# Fitting a minibinder to an Entamoeba WWE domain-containing protein

A surface of strands and loops that mixes charged, polar and hydrophobic groups poses a chemical problem: a binder must cover the greasy parts while giving partners to the polar groups it takes out of water. Here a helical minibinder of 69 residues faces such a surface on a WWE domain-containing protein from Entamoeba. Nothing was tested at the bench, so all structures and effects on binding are a model's predictions.

Target sequence, possibly a single domain: MSKIYREPTVYYQWEWEEVKGVFFSSRWTPYRRAENKLLEEHYQEFLDEIYIGTVSLSNVQQKKQLTVGDYEIDFKNLKQVNKQTGTTRSIRRVRVEIEWNNIQWCYSGKPCSSHISKILEDNYIKYVDGGDEVIELTLGKKHQKYSIDYVTFVQKNLTTNTYRKLSRVVLPNITN

Starting binder: MPRFRSQAEALAFYERLYAGGMSFQEVMRLAERQLAGASPENRMDYKYAMRDLAQEVPSSDDERGRRRQ

The two are predicted to dock like this:
């Protein structure tokens, strides 16, 4: 049975900038899944309010501040402000594209069997659709139990307590 | 056992241990034990630190110390 092409899934991941102590090296930390959904929804409302205010209404609407947990979000300036301490941090909106066609899963950079790759992919689809972040699978000839963590991209062998890095690779199309 | 209040704090701790000679396997086991003791609101800081460390470690190093099944 031929495989049906699936359009890429596009979503936006919000991240906040964490500045390390004495050195000015920074990392961008993704907002958790529920928080990210809330940020994206309110960002769309913010964009709609700007459009209405600039095109449909002569008056500038009073800007509403979004609160996510203990933080106030300023979409105009792309900042989050801790309501308790006043600490500000930059935020950013990153476009993420998930390709679904020609996928190969790898352990430590090496392709796994097509059978295992299909199992990992089928569960990855469920995860992206809101399913569990960590799953348990029985794999291989010895029927060992593994945990697969789609947040960390790490597999743990529950029998040996050893870890392997996972990667999800889009293979190039082969043209006839 | 240290309790971290951010992903960056957790990652810095694990990076120091790894740079100091602990294997990837040893650091991951430690991180998982600390994750198990973390409050729900801090649990993701540990998970994201584990993700970042795994991405930083070369593939040849994450194979060190594992037993082939």
């Amino acid at each position: 049975m031929s495989k049906i092409y699936r359009e890429p899934t596009v979503y936006y991941q919000w991240e906040w900038e964490e500045v390390k102590g004495v050195f000015f090296s920074s990392r961008w930390t993704p907002y958790r899944r529920a928080e990210n959904k809330l940020l994206e929804e309110h960002y769309q409302e913010f964009l709609d309010e700007i459009y209405i205010g600039t095109v449909s209404l002569s008056n500038v609407q009073q800007k509403k501040q979004l609160t996510v947990g203990d933080y106030e979000i300023d979409f105009k300036n792309l900042k989050q402000v801790n309501k308790q301490t006043g600490t500000t941090r930059s935020i950013r909106r990153v476009r993420v594209e998930i390709e679904w066609n020609n996928i190969q899963w790898c352990y430590s950079g090496k392709p796994c069997s097509s059978h295992i790759s299909k199992i990992l992919e089928d569960n990855y689809i469920k995860y992206v659709d809101g399913g569990d972040e960590v799953i348990e699978l029985t794999l291989g000839k010895k029927h060992q139990k593994y945990s697969i963590d789609y947040v960390t991209f790490v597999q743990k062998n529950l029998t040996t307590n050893t870890y392997r890095k996972l990667s999800r690779v889009v293979l190039p199309n082969i043209t006839n | 056992m240290p309790r971290f209040r951010s992903q960056a704090e957790a990652l810095a701790f694990y990076e120091r241990l790894y740079a100091g000679g602990m294997s990837f396997q040893e650091v991951m086991r430690l991180a998982e034990r600390q994750l198990a003791g973390a409050s729900p609101e801090n649990r993701m800081d540990y998970k994201y630190a584990m993700r970042d460390l795994a991405q930083e470690v070369p593939s040849s190093d994450d194979e060190r110390g594992r037993r082939r099944q």

Each trial makes replacements in the baseline, the best design so far. Residues belong to the binder unless marked as the target's.

## Contacts across the binder's helices

What follows from F24I/E63D, when F24 in helix 2 only grazes target Y163 and E63 in helix 4 hydrogen-bonds to target S108? The pair is predicted to diminish binding. Neither new residue keeps a steady contact, and the binder shifts, gaining salt bridges to target E133 but losing its hold on target V154 and R32. Aspartate may be too short to reach the serine, though the isoleucine could also be responsible.

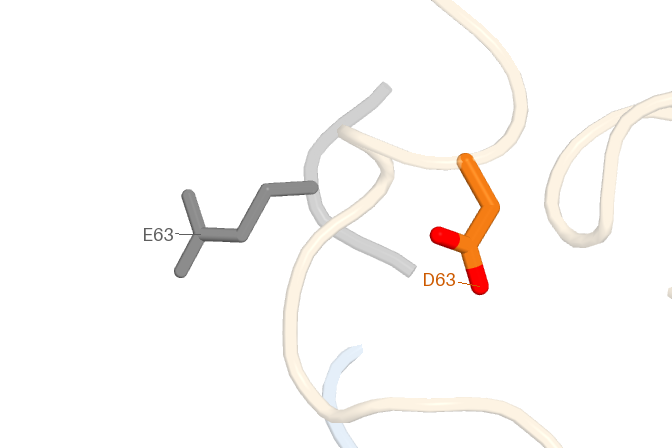
E63D, with the old binder overlaid on the new pose and no target residue near enough to draw; close-ups show old side chains in gray, new ones in orange and target residues in blue. Each close-up shows one of several predicted models, with close polar atoms joined by dashes; a bond that most other predictions lack is treated as absent in the text.

How does helix 3 respond to R51N/E56D, given that R51 rests against target T152 and E56 forms a salt bridge with target R27? This variant comes out far behind in the prediction, with no reliable placement on the target. Both replacements shorten a side chain, so lost reach is a plausible cause.

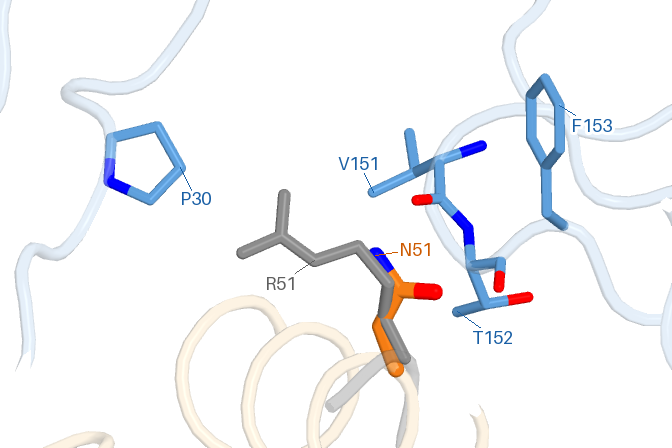
R51N overlaid on the earlier pose, with target P30, V151, T152 and F153.

Q7 hydrogen-bonds to target T29, E32 pairs with target K156 and hydrogen-bonds to target Y163, and the backbone of V57 bonds to target K165. What does Q7E/E32P/V57E do? It is predicted to destabilize the complex severely, and no trustworthy pose emerges. Proline is a natural suspect, since it removes the carboxylate and can distort helix 2, but the two new glutamates may contribute.

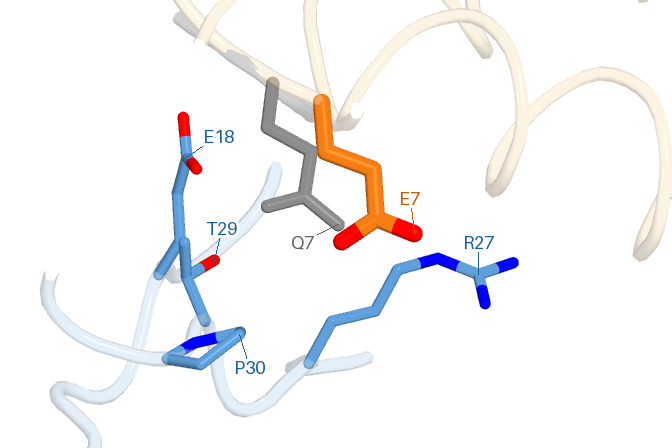
Q7E overlaid on the earlier pose, with target E18, R27, T29 and P30.

What is the effect of L11F/R67Y, where L11 in helix 1 lies against target R27 and R67 has no lasting contact? Predicted binding is essentially unchanged, and the starting design remains the baseline. F11 leans on the same arginine, while Y67 finds no partner. E63 picks up contact with target R164, but the new rings appear to add little.

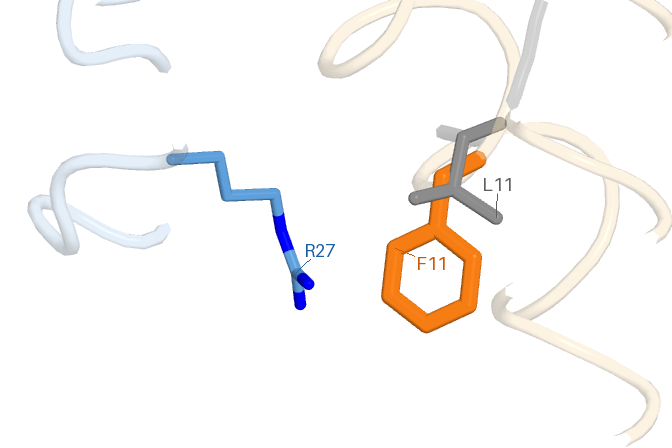
L11F beside target R27.

## Helix 2 and the target's strands

S6 hydrogen-bonds to target E18, M28 covers target V154 and Y163, and R67 is free. How does S6N/M28Y/R67L fare? It comes out behind in the prediction. Y28 keeps the methionine's contacts and adds a hydrogen bond to target T152. However, N6 touches target E18 without bonding to it, and the backbone of E41 loses its bond to target R32. Those losses may outweigh the gain, so the ring itself is not ruled out.

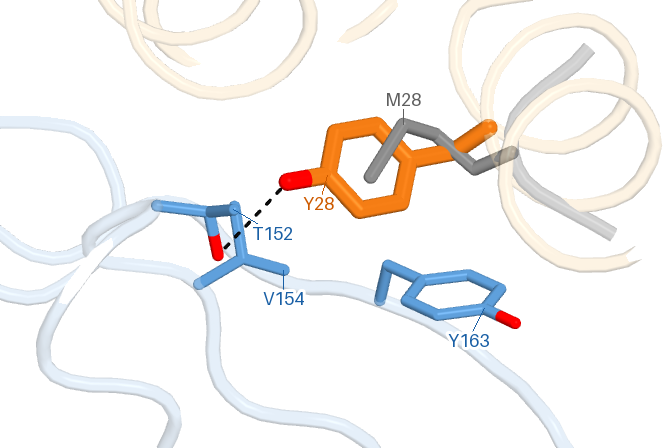
M28Y with target T152, V154 and Y163.

What about M28L/V57L, which changes the same methionine along with the valine whose backbone bonds to target K165? Binding is predicted to diminish sharply, and the model cannot place the binder with confidence. Branched leucine may fit the patch less well than flexible methionine, or it may disturb the loop at position 57. A replacement that stays hydrophobic can still differ greatly in shape.

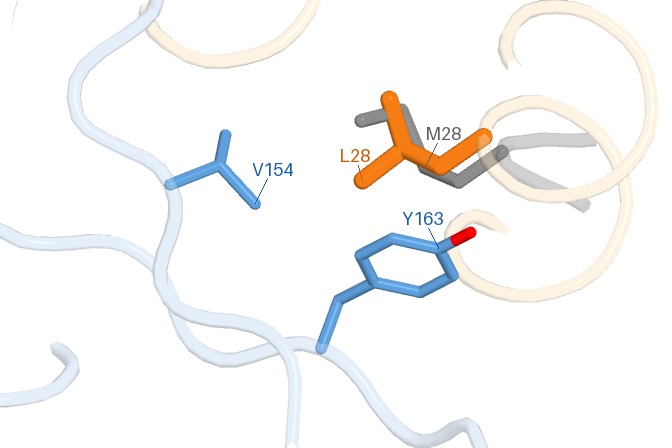
M28L with target V154 and Y163.

## Helix 3 and the C-terminal segment

A19 makes no steady contact, while R66 sits close to the like charge of target R164. What happens with A19S/R66W? The pair is predicted to boost binding and becomes the baseline. W66 lies against target T162 and R164, and S19 stays clear of the target. K47 gains a salt bridge to target E133, although M28 slips off target V154. Exchanging repulsion for an aromatic contact is a likely explanation, but it is not tested alone.

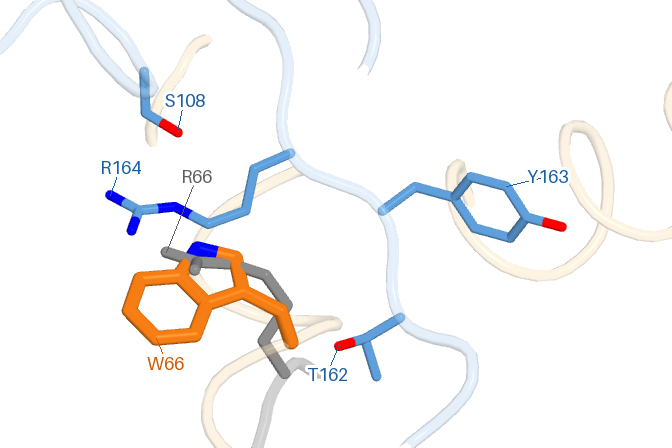
R66W with target S108, T162, Y163 and R164.

How does helix 4 take D62N/E63Y, when D62 hydrogen-bonds to target S108 and the backbone of target K165, and E63 now pairs with target K110? The prediction puts this variant far behind. N62 merely brushes its neighbors, Y63 rests on target S108 and R164 without a salt bridge, and A54 loses its backbone bond to target K165. Removing both negative charges probably suits this lysine- and arginine-bearing patch poorly.

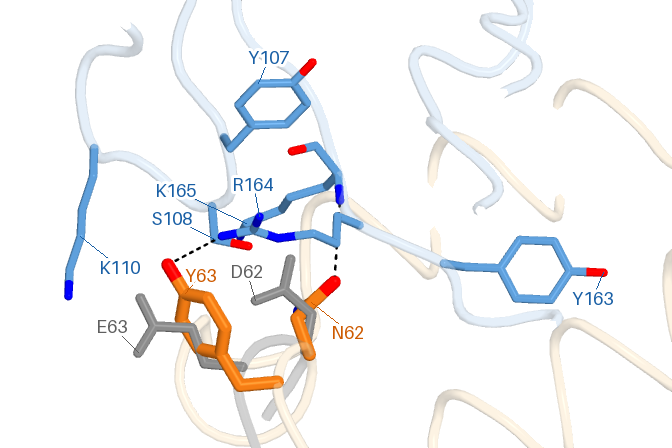
D62N/E63Y with target Y107, S108, K110, Y163, R164 and K165.

K47 bridges target E133 and D149 while lying across target V151 and T152, and W66 covers target T162 and R164. Where does K47N/W66Q lead? It is predicted to destabilize the complex greatly, leaving no dependable pose. Asparagine has neither the length nor the charge to join the acidic pair, which could account for this, although the tryptophan's contacts are removed at the same time.

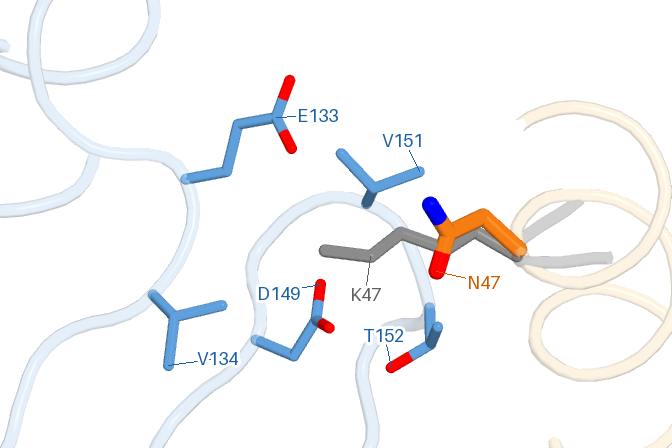
K47N overlaid on the earlier pose, with target E133, V134, D149, V151 and T152.

What does M44Q/W66D bring, with M44 nestled against target R32 and V151 and W66 still beside target R164? A large drop in binding is predicted, again without a credible pose. Aspartate might have been expected to attract the arginine, but any such benefit is not apparent. Both replacements turn a hydrophobic contact polar, and their costs cannot be separated.

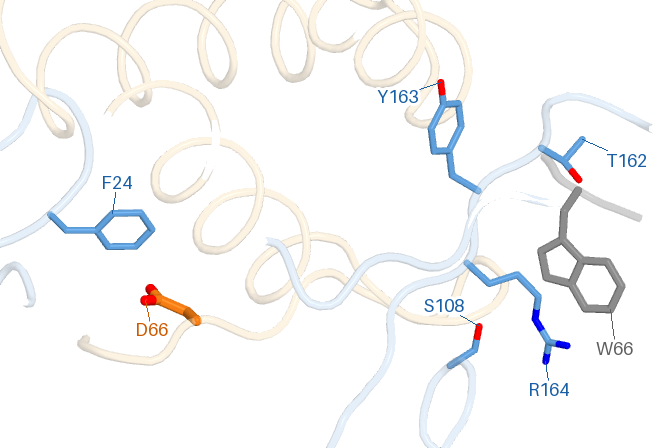
W66D overlaid on the earlier pose, with target F24, S108, T162, Y163 and R164.

S59 hydrogen-bonds to the backbone of target S108, whereas R64 has no regular partner. How does S59D/R64T compare? It is predicted to stabilize the complex, and both replacements are carried forward. In a shifted pose, D59 gives up the hydrogen bond but stays against the serine and forms a salt bridge with target K165. T64 makes no steady contact. The new ion pair probably helps, as may removing a positive charge near a basic patch.

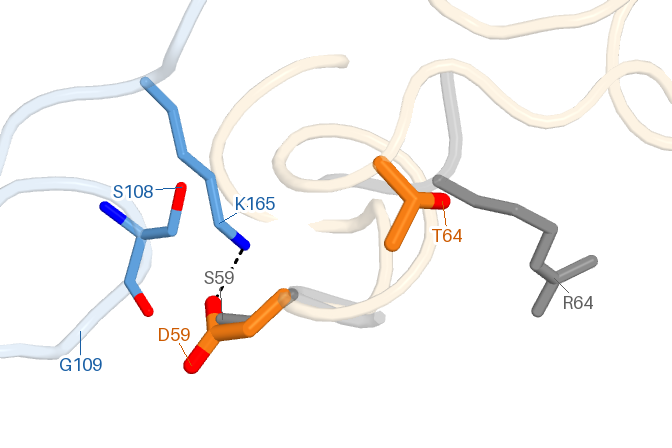
S59D/R64T with target S108, G109 and K165.

What results from E32V/R51Y/E63R, when E32 binds target K156 and Y163, R51 rests on target T152, and E63 now only skims target S108 and R164? The variant falls far behind in the prediction and has no convincing pose. Valine cannot form a salt bridge, tyrosine reshapes a contact, and arginine brings positive charge toward target R164. Any of these could be costly.

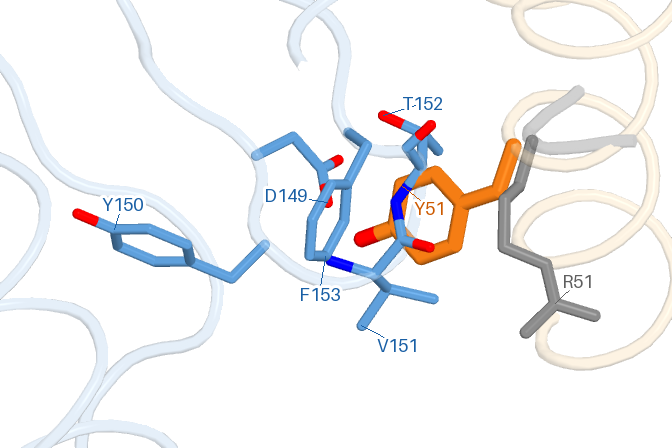
R51Y overlaid on the earlier pose, with target D149, Y150, V151, T152 and F153.

In the present pose, Y14, S39 and even W66 lack steady target contacts. What does Y14W/S39P/W66K do? It comes out ahead in the prediction and becomes the baseline. None of the new residues engages the target, but the binder shifts and M28 regains target V154. The contacts do not explain the gain well; an effect on the binder's own shape is possible. Tryptophan at position 66 is evidently dispensable in this setting.

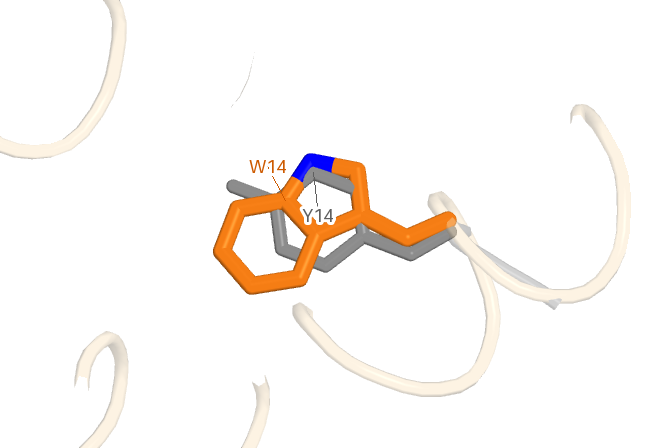
Y14W, with the old binder overlaid on the new pose and no target residue near enough to draw.

## Helix 2 around target Y163

R5 has no steady partner, while Q25 lies against target T162 and Y163 and hydrogen-bonds to the tyrosine's backbone. How does R5L/Q25L turn out? It is predicted to diminish binding substantially. L25 touches the same residues but cannot make the hydrogen bond, and L5 remains unengaged. The pose shifts, and R51 loses contact with target F153. The glutamine's amide probably matters because it satisfies a backbone group on the target's strand.

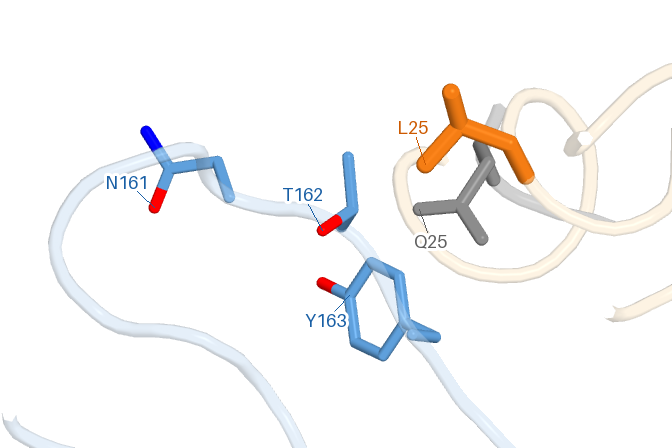
Q25L with target N161, T162 and Y163.

What follows from E32Q/P58Q, where E32 holds target K156 and Y163 and P58 just grazes target K165? The complex is predicted to be strongly destabilized. The binder adopts a different pose, in which Q32 has no steady contact and Q58 meets target R6 and T9. Losing the charge, loosening the proline-containing loop, or both may dislodge it. New contacts made in another pose need not be progress.

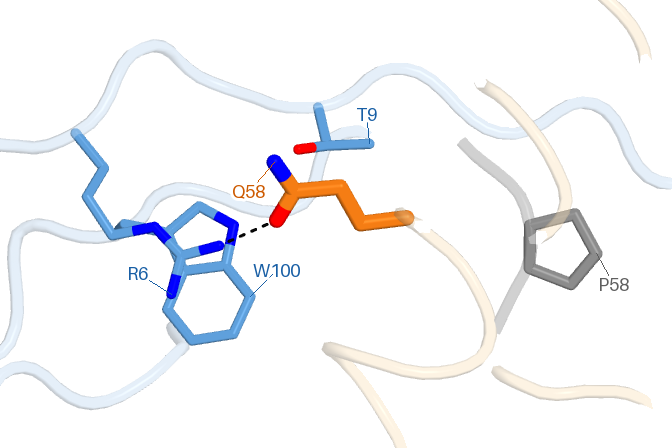
P58Q, with the old binder overlaid on the new pose, beside target R6, T9 and W100.

E15 has by now lost its starting salt bridge to target R27, and M28 covers target V154 and Y163. What is the effect of E15Q/M28W? Binding is predicted to get a boost, and this variant becomes the baseline. W28 spans target T152, V154 and Y163, while Q15 has no steady contact. As the pose adjusts, F24 moves from target Y163 to target K165, and Q25 and E32 give up some packing. The broad indole plausibly covers the patch better, though E15Q may share the credit.

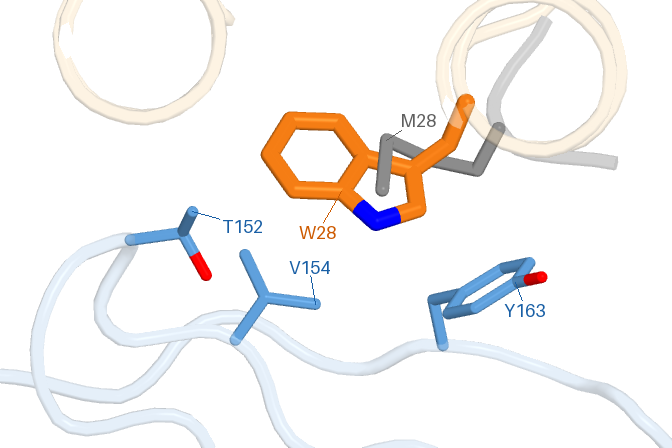
M28W with target T152, V154 and Y163.

How does E32A/P40N fare, with E32 still bonded to target K156 and Y163 and P40 making no steady contact? The prediction places it behind the baseline. A32 retains only a faint touch on the tyrosine, and N40 finds no partner. The lost salt bridge and hydrogen bond are the likely cause. Every variant lacking E32 does worse, although each also carries other replacements.

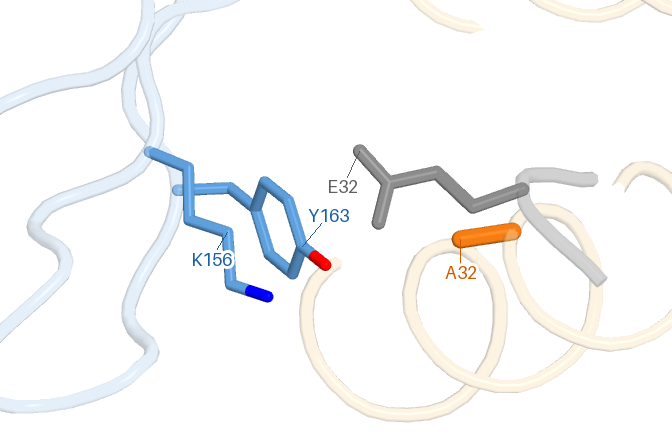
E32A with target K156 and Y163.

## Helix 3 against target V151

D45 has no steady contact, and Y48 rests on target V151. What happens with D45P/Y48T? The pair is predicted to destabilize the complex. Neither new residue holds the target, and the shifted binder loses the salt bridge from R43 to target E133, along with M44's contacts to target E133 and V151. Threonine probably cannot cover what the ring did, and proline may distort the helix.

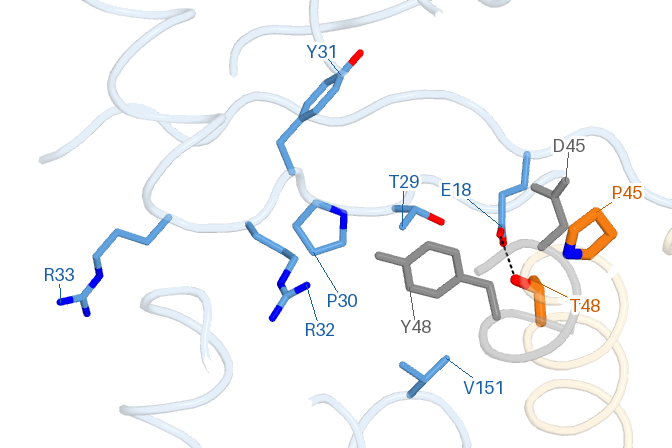
D45P/Y48T with target E18, T29, P30, Y31, R32, R33 and V151.

## What this target wants

The best design overall carries Y14W/E15Q/A19S/M28W/S39P/S59D/R64T/R66K. It comes out far ahead of the start in the prediction, and its interface is modelled with confidence.

Final binder: MPRFRSQAEALAFWQRLYSGGMSFQEVWRLAERQLAGAPPENRMDYKYAMRDLAQEVPDSDDETGKRRQ

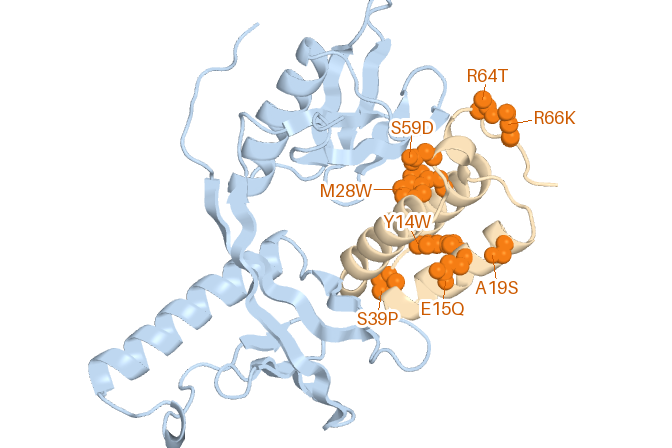
The final complex, with the target in pale blue, the binder in pale orange and side chains that differ from the start as orange spheres.

Because replacements came in groups, preferences at single positions are inferences. On helix 2, the predictions favor a broad aromatic, W28, over target T152, V154 and Y163. Around it they favor polar partners: Q25 and R29 for the target's backbone at Y163 and N161, and negatively charged E32 for target K156 and Y163.

On helix 3, they favor the long, positive R43 and K47 facing target E133, with K47 also reaching target D149. Hydrophobic M44 and Y48 cover target V151, and R51 lies along target T152. Toward the C-terminus, they favor acidic D59 and D62 near target S108 and K165, with the backbones of A54 and V57 also bonding to that lysine.

The predictions argue against shortening or neutralizing these charged contacts, trading a backbone hydrogen bond for hydrophobic contact alone, and putting proline within the contacting helices.